Student: The target is a bacterial RelE-family toxin from a toxin-antitoxin system: MNMKVVYSEVVESFIQKINSNDSGRLARTKEFFESYGFQIGPKYIKKIRESLWELRTGKIRLFLYIKGNIAFGVHILYKKSQKLPKKDIKLAVKRSETI

The starting nanobody, numbered sequentially, is: QVQLQESGGGLVQAGGSLRLSCAASGRTGSILNMGWYRQAPGKEREFVATILVNFATKYADSVKGRFTISRDNAKNTVYLQMNSLKPEDTAVYYCAASTFGRATSGSLTLSNAQYWGQGTQVTVSS

Modelled complex:
């Protein structure tokens, strides 16, 4: 099933500032998700809560709010630890409320 | 941050066809909807067609079945294939786009279109 990823302006700005290796890896993982959806498996895509998912590639974590076959990139960060910070989850949830 | 450039307008006989293009440049990763509006002299700008990032489409009743909107996400370009053109289709055609942002909804409307092209003239002679 084909998914379509759309970035918020904040996420787009972050992606433009990171190094080319990381942005390239993110682009490939995004394309993988767009082509195969949730079949790409928990290495790459993990549920956080209702409608909110985490796309994972290297140290990058991209929060996706998924509605139908559109995945809205609402927040992005470099992972510092094994567990996502509560503040980043709250921010992703808050940004998703405008969708 | 996003620039839209239309092309493909011109003069055509009634019953003929034209294909409009709109290329987006700049920060295109946030574009959610692209579409077309048109404005005839002395009239208000009216909706023609829109296409979502997932390729879902919507058309004005007056063009349904005659016009086809399509989208090439790799080129950040939207197309409007206009067939069976009528003199009533004569107008300046404007490309419009909305982005996913703090206040942007999922619909392309006159009030939420954030970016507009300069317009391209389509003239249909009888």
């Amino acid at each position: 099933m084909n998914m379509k990823v759309v970035y918020s302006e904040v996420v787009e700005s972050f992606i433009q500032k990171i190094n080319s290796n990381d942005s390239g890896r993110l682009a490939r993982t995004k394309e993988f998700f767009e082509s195969y959806g949730f079949q790409i498996g928990p290495k790459y895509i993990k549920k956080i809560r209702e409608s909110l998912w985490e796309l994972r590639t290297g140290k990058i974590r991209l929060f996706l709010y998924i509605k139908g076959n559109i995945a809205f990139g609402v927040h992005i960060l470099y992972k510092k630890s094994q567990k996502l910070p509560k503040k980043d989850i709250k921010l992703a949830v808050k940004r998703s409320e405008t969708i | 941050q996003v620039q839209l450039q239309e092309s493909g307008g011109g003069l055509v006989q009634a019953g003929g066809s034209l294909r409009l293009s709109c290329a987006a440049s700049g920060r295109t990763g946030s574009i959610l909807n692209m579409g077309w509006y048109r404005q005839a002299p002395g009239k208000e700008r009216e909706f023609v067609a829109t296409i979502l990032v997932n390729f879902a489409t919507k058309y004005a009743d007056s063009v349904k079945g005659r016009f086809t909107i399509s989208r090439d996400n790799a080129k950040n370009t939207v197309y409007l294939q206009m067939n069976s053109l009528k003199p009533e289709d004569t107008a300046v055609y404007y490309c419009a786009a909305s982005t996913f942002g703090r206040a942007t909804s999922g619909s392309l409307t006159l009030s939420n279109a954030q970016y507009w092209g300069q317009g391209t003239q389509v003239t249909v002679s009888s």

Structures and outcomes here come from computed predictions, not from measurements of binding.

How does the nanobody mutant N54D, F55G, F100L fare?

Tutor: It is predicted to bind far worse, with no reliable pose. In the parent sequence, CDR3's Phe100 packs against target Val6, Tyr7, Ser8, Phe72, Val74 and Ile99, a largely hydrophobic patch that leucine may underfill. CDR2's Asn54 bond to target Asn69 and Phe55 contact with target Lys4 could also matter.

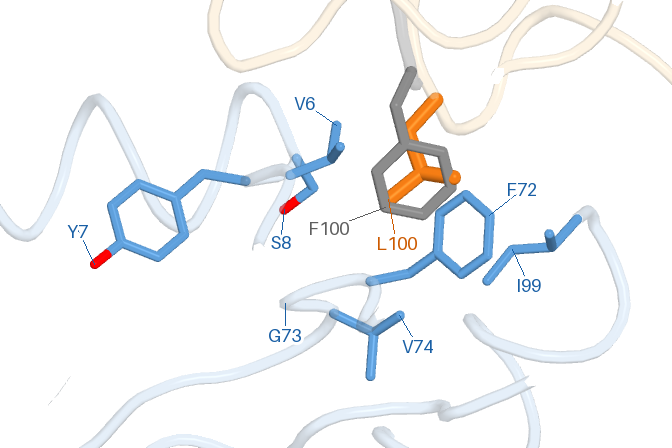
F100L is shown near target Val6, Phe72 and Ile99, with the old side chain gray, the new orange and target residues blue. These views use one predicted model apiece and draw its polar contacts as dashes; the text goes by what most predictions agree on, which may be fewer bonds.

Student: What about G29S, I31L and N54D?

Tutor: Together they are computed to be unfavorable. CDR1's Ser29 keeps glycine's backbone hydrogen bond to target Tyr7 and adds packing there, while position 31 still only grazes target Val6. However, Asp54 drops the bond to target Asn69, and binder Arg27, Leu52 and Phe55 lose contacts.

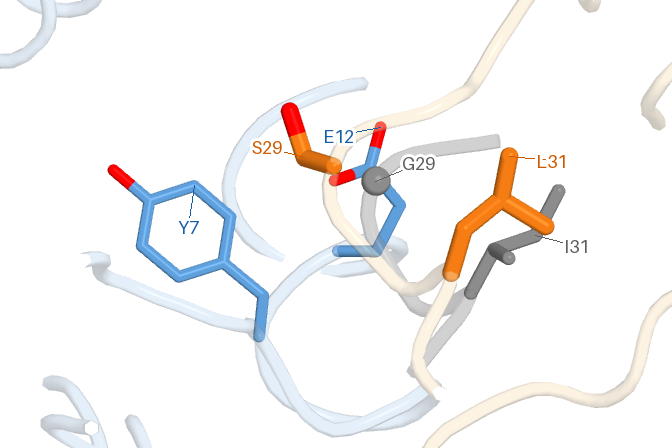
G29S and I31L appear beside target Tyr7 and Glu12.

Student: And G29A, T99S and F100I?

Tutor: That mutant is predicted to be strongly deleterious, and its placement is uncertain. Binder Thr99 only brushes target Glu9, so replacing the well-packed Phe100 ring with branched isoleucine seems a likelier cause, though Ala29 could contribute.

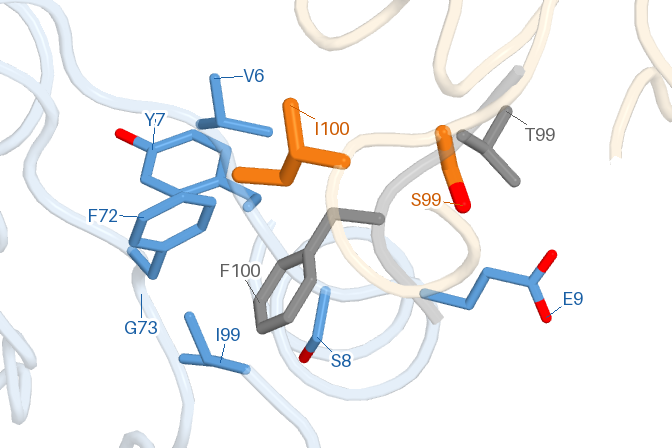
F100I and T99S are overlaid on the parent pose near target Tyr7, Glu9 and Phe72.

Student: What happens with I31L and G106R?

Tutor: They are predicted to impair binding severely, leaving no dependable pose. Binder Ile31 hardly reaches target Val6, and CDR3's Gly106 has no stable partner, so the contacts don't explain this.

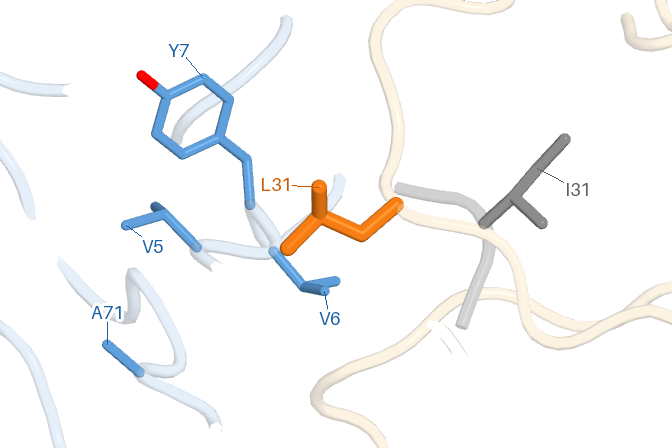
I31L is overlaid on the parent pose beside target Val5, Val6 and Tyr7.

Student: Suppose G29S, N54D and G106R are combined?

Tutor: This is predicted to be beneficial and becomes the parent sequence. Ser29 adds packing against target Tyr7, Asp54 loses the target Asn69 bond, and Arg106 makes no lasting contact. Binder Phe100 gains a backbone bond with target Glu9, and framework Asn73 meets target Lys4. Both earlier mutants containing I31L fare poorly, suggesting it is a liability, though it is not isolated.

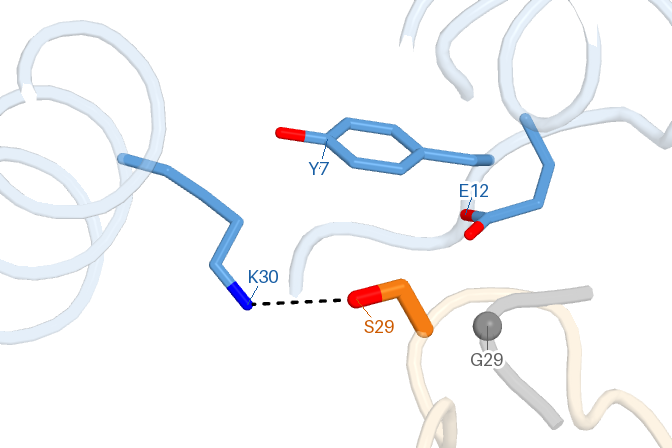
G29S is shown with target Tyr7, Glu12 and Lys30.

Student: How about A56S, T99L and R102F?

Tutor: The combination is computed to be highly unfavorable. Leucine cannot keep Thr99's hydrogen bond to target Glu9, Phe102 bonds to target Thr98 only through its backbone, and position 56 stays off the interface. Binder Thr104 also loses target Thr98 and Ile99, hinting that CDR3 shifts.

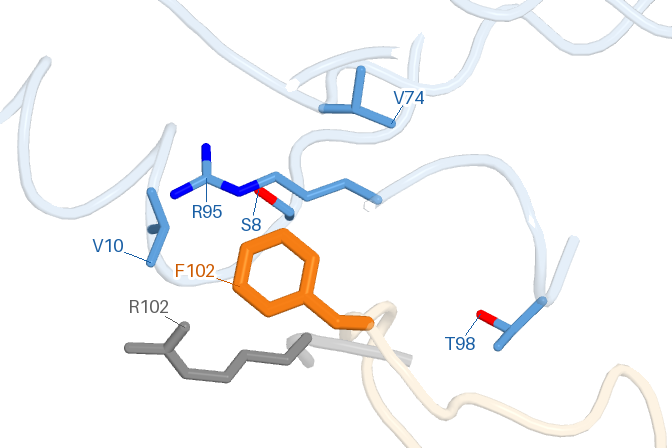
R102F is drawn with target Val10, Arg95 and Thr98.

Student: What do S30F, F100L and A103V do?

Tutor: They are predicted to impair binding greatly. Phe30 touches target Glu9 and Glu12 but lacks the hydroxyl that bonds to target Tyr7's backbone. Leu100 loses target Val6, Val74, Ile99 and the Glu9 backbone bond, while Val103 loses target Thr98. Both CDR1 and CDR3 probably suffer.

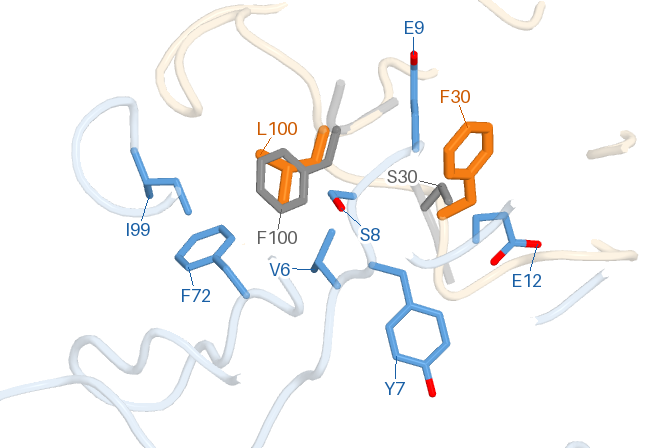
F100L and S30F appear among target Tyr7, Glu9, Glu12 and Phe72.

Student: And R27Y, F100Y and T104Y?

Tutor: This mutant is predicted to bind much worse. Tyr27 in CDR1 cannot form arginine's salt bridge with target Glu12, and Tyr104 loses the bond to target Thr98's backbone. Tyr100 keeps phenylalanine's contacts, so the lost polar interactions may be responsible, although burying its hydroxyl could also cost something.

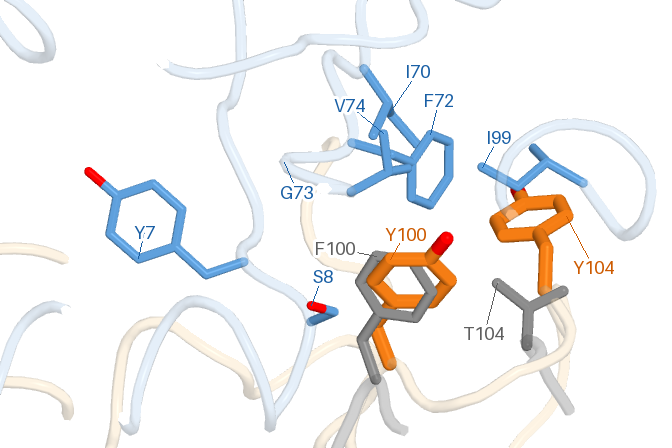
F100Y and T104Y are shown near target Phe72, Val74 and Ile99.

Student: What follows from L52R, G101S and R102F?

Tutor: They are predicted to improve binding and join the parent sequence. Where Arg102 merely grazes target Val10, Phe102 now lies against target Ser8, Val74 and Arg95. Arg52 and Ser101 make only glancing contact, while binder Gln114 gains a bond to target Glu9 and binder Thr104 loses its contacts. The ring's packing plausibly helps, but seems to depend on context, since it is absent alongside A56S and T99L.

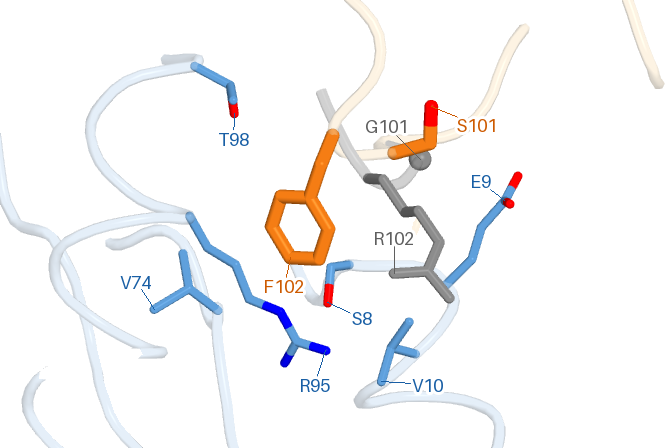
R102F and G101S are drawn with target Ser8, Glu9, Val74 and Arg95.

Student: How do S29T, S30Y and V53L fare?

Tutor: They are predicted to be deleterious. Thr29 adds a hydrogen bond to target Glu12, but binder Arg27 loses its salt bridge there. Tyr30 gives up the bond to target Tyr7's backbone, as Phe30 does, suggesting a small hydroxyl fits best. In CDR2, Leu53 loses valine's contact with target Phe72.

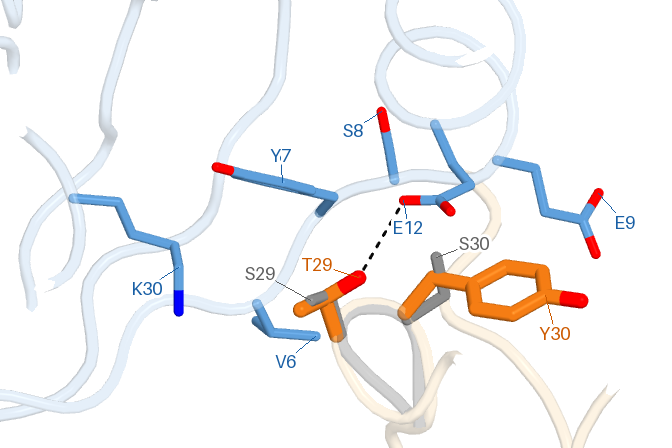
S29T and S30Y appear beside target Tyr7, Glu9 and Glu12.

Student: What about S29M with F102L?

Tutor: The pair is computed to be very unfavorable, and no trustworthy pose emerges. Methionine may crowd the backbone pairing with target Tyr7, and leucine may cover target Val74 and Arg95 less well than a flat ring.

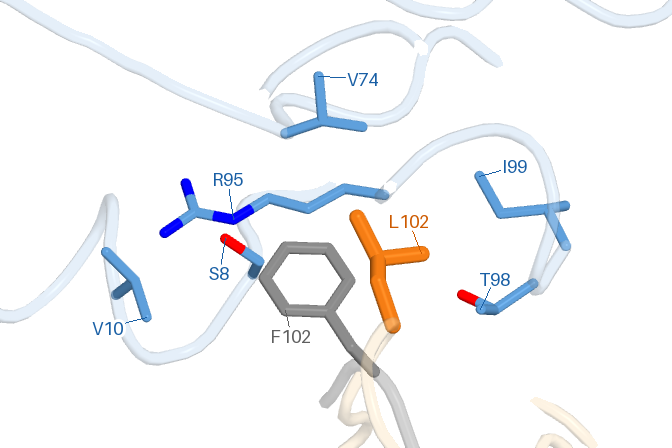
F102L is shown near target Ser8, Val74 and Arg95.

Student: And D54W with F100K?

Tutor: Binding is predicted to be far worse, with no settled pose. Asp54 scarcely touches target Ile70, whereas Phe100 sits against target Val6, Phe72 and Ile99. Lysine's charge probably suits that nonpolar patch poorly, though tryptophan's bulk may also count.

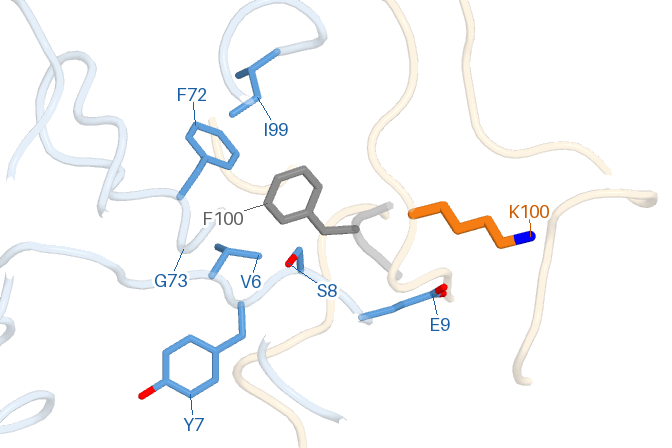
F100K is overlaid on the parent pose among target Val6, Phe72 and Ile99.

Student: What do S98L and T99L give?

Tutor: These CDR3 substitutions are computed to be favorable and enter the parent sequence. Leu99 loses threonine's hydrogen bond to target Glu9 but still rests against it, and position 98 has no steady target contact either way. The contacts don't explain the gain; an effect on loop shape is possible.

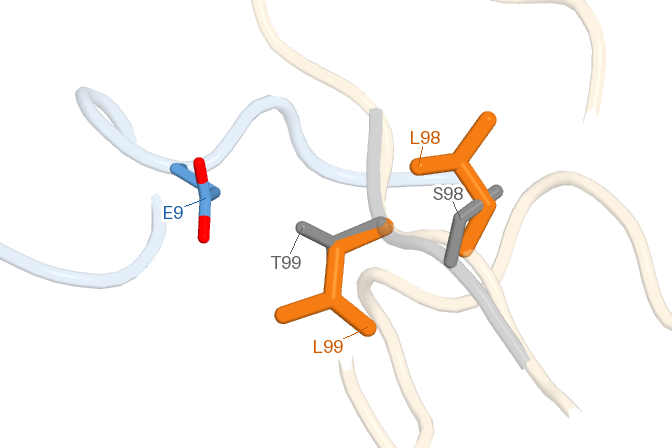
T99L and S98L are drawn with target Glu9.

Student: How about F102R, S107T and L110E?

Tutor: That mutant is predicted to be strongly deleterious. Arg102 trades packing against target Ser8, Val10, Val74 and Arg95 for a backbone bond to target Thr98. Binder Arg106, which bonds to that threonine in the current parent sequence, loses its hold. Positions 107 and 110 stay off the interface, making F102R the likeliest cause.

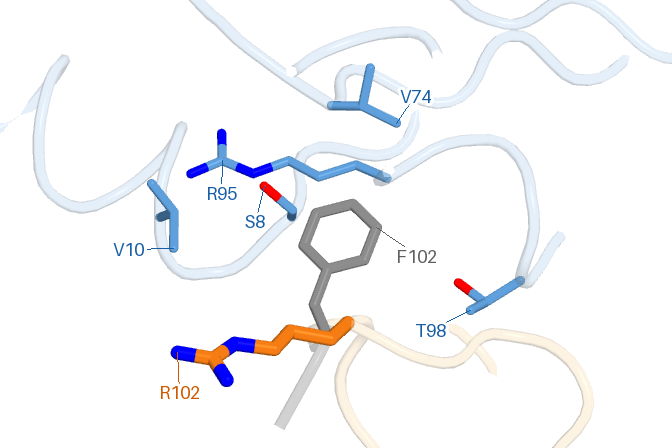
F102R appears with target Val10, Val74, Arg95 and Thr98.

Student: What happens with R27Q, F100R and R106L?

Tutor: They are predicted to impair binding severely, and the pose is unresolved. Glutamine cannot make a salt bridge to target Glu12, Arg100 brings charge to the hydrophobic patch, and leucine's side chain cannot hydrogen-bond to target Thr98. Any of these could contribute.

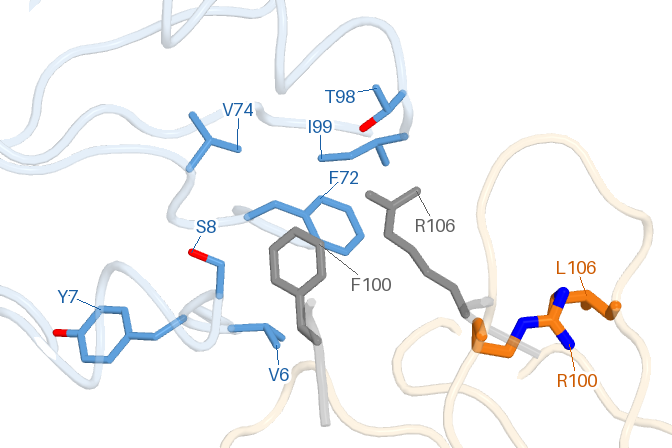
F100R and R106L are overlaid on the parent pose near target Phe72, Thr98 and Ile99.

Student: And S29K with R106H?

Tutor: This pair is predicted to bind much worse. Lys29 keeps the pairing with target Tyr7 and reaches target Glu12, perhaps displacing binder Arg27, whose salt bridge disappears. The shorter His106 touches target Ile99 but loses arginine's bonds to target Thr98.

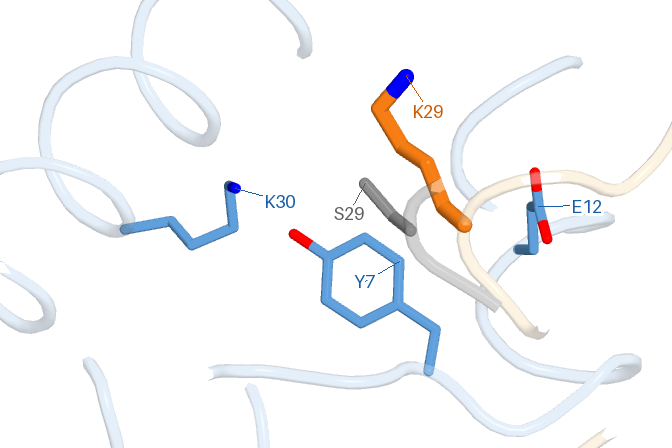
S29K is shown beside target Tyr7, Glu12 and Lys30.

Student: What about F100V, S101A and R106Q?

Tutor: They are computed to be highly unfavorable, with no credible placement. Valine is probably too small for the patch around target Phe72, alanine removes Ser101's hydroxyl bond to target Glu9, and glutamine may not reach target Thr98.

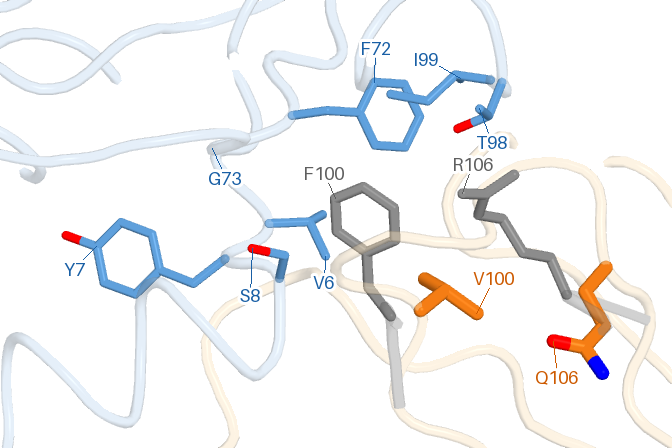
F100V and R106Q are overlaid on the parent pose by target Val6, Phe72 and Thr98.

Student: How do F102D and R106Y fare?

Tutor: They are predicted to be very deleterious. Asp102 stays against target Arg95 but loses target Ser8, Val10 and Val74, suggesting that opposite charge cannot replace hydrophobic coverage. Tyr106 exchanges the target Thr98 bonds for packing against target Phe72 and Ile99, and framework bonds to target Lys4 vanish.

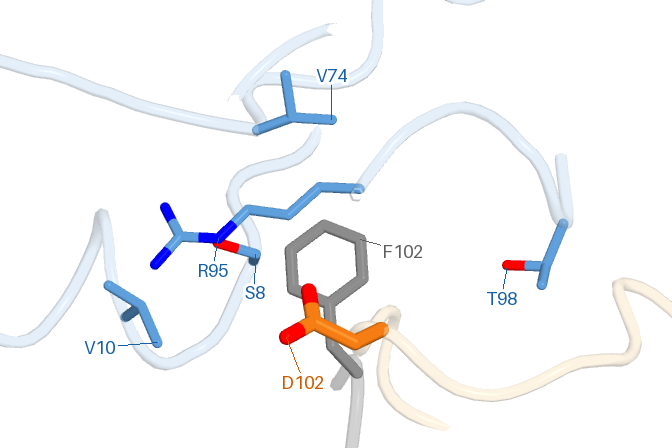
F102D is drawn with target Val10, Val74 and Arg95.

Student: Which design comes out best overall?

Tutor: The one carrying G29S, L52R, N54D, S98L, T99L, G101S, R102F and G106R, which has a confidently modelled interface and is predicted to bind far better than the start: QVQLQESGGGLVQAGGSLRLSCAASGRTSSILNMGWYRQAPGKEREFVATIRVDFATKYADSVKGRFTISRDNAKNTVYLQMNSLKPEDTAVYYCAALLFSFATSRSLTLSNAQYWGQGTQVTVSS

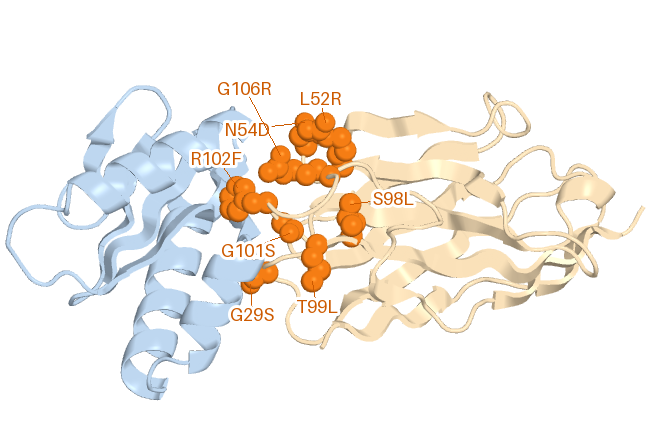
The final complex shows the target in pale blue and the binder in pale orange, with changed side chains as orange spheres.

Student: So what does this target want from a binder?

Tutor: The predictions favor phenylalanine at binder position 100, against target Val6, Tyr7, Phe72 and Ile99, and at 102, against target Val10, Val74 and Arg95. Binder Val53 adds compact hydrophobic packing nearby. Around these, they favor small serines at 29 and 30 along target Tyr7, serine at 101 for target Glu9, and arginines at 27 and 106 for target Glu12 and Thr98. Framework Asn73 and Asn76 bond to target Lys4.

They disfavor aliphatic or charged replacements for either phenylalanine, bulky residues at 29 and 30, loss of either of those arginines, and possibly I31L. Because every mutant combines substitutions, each preference remains an inference.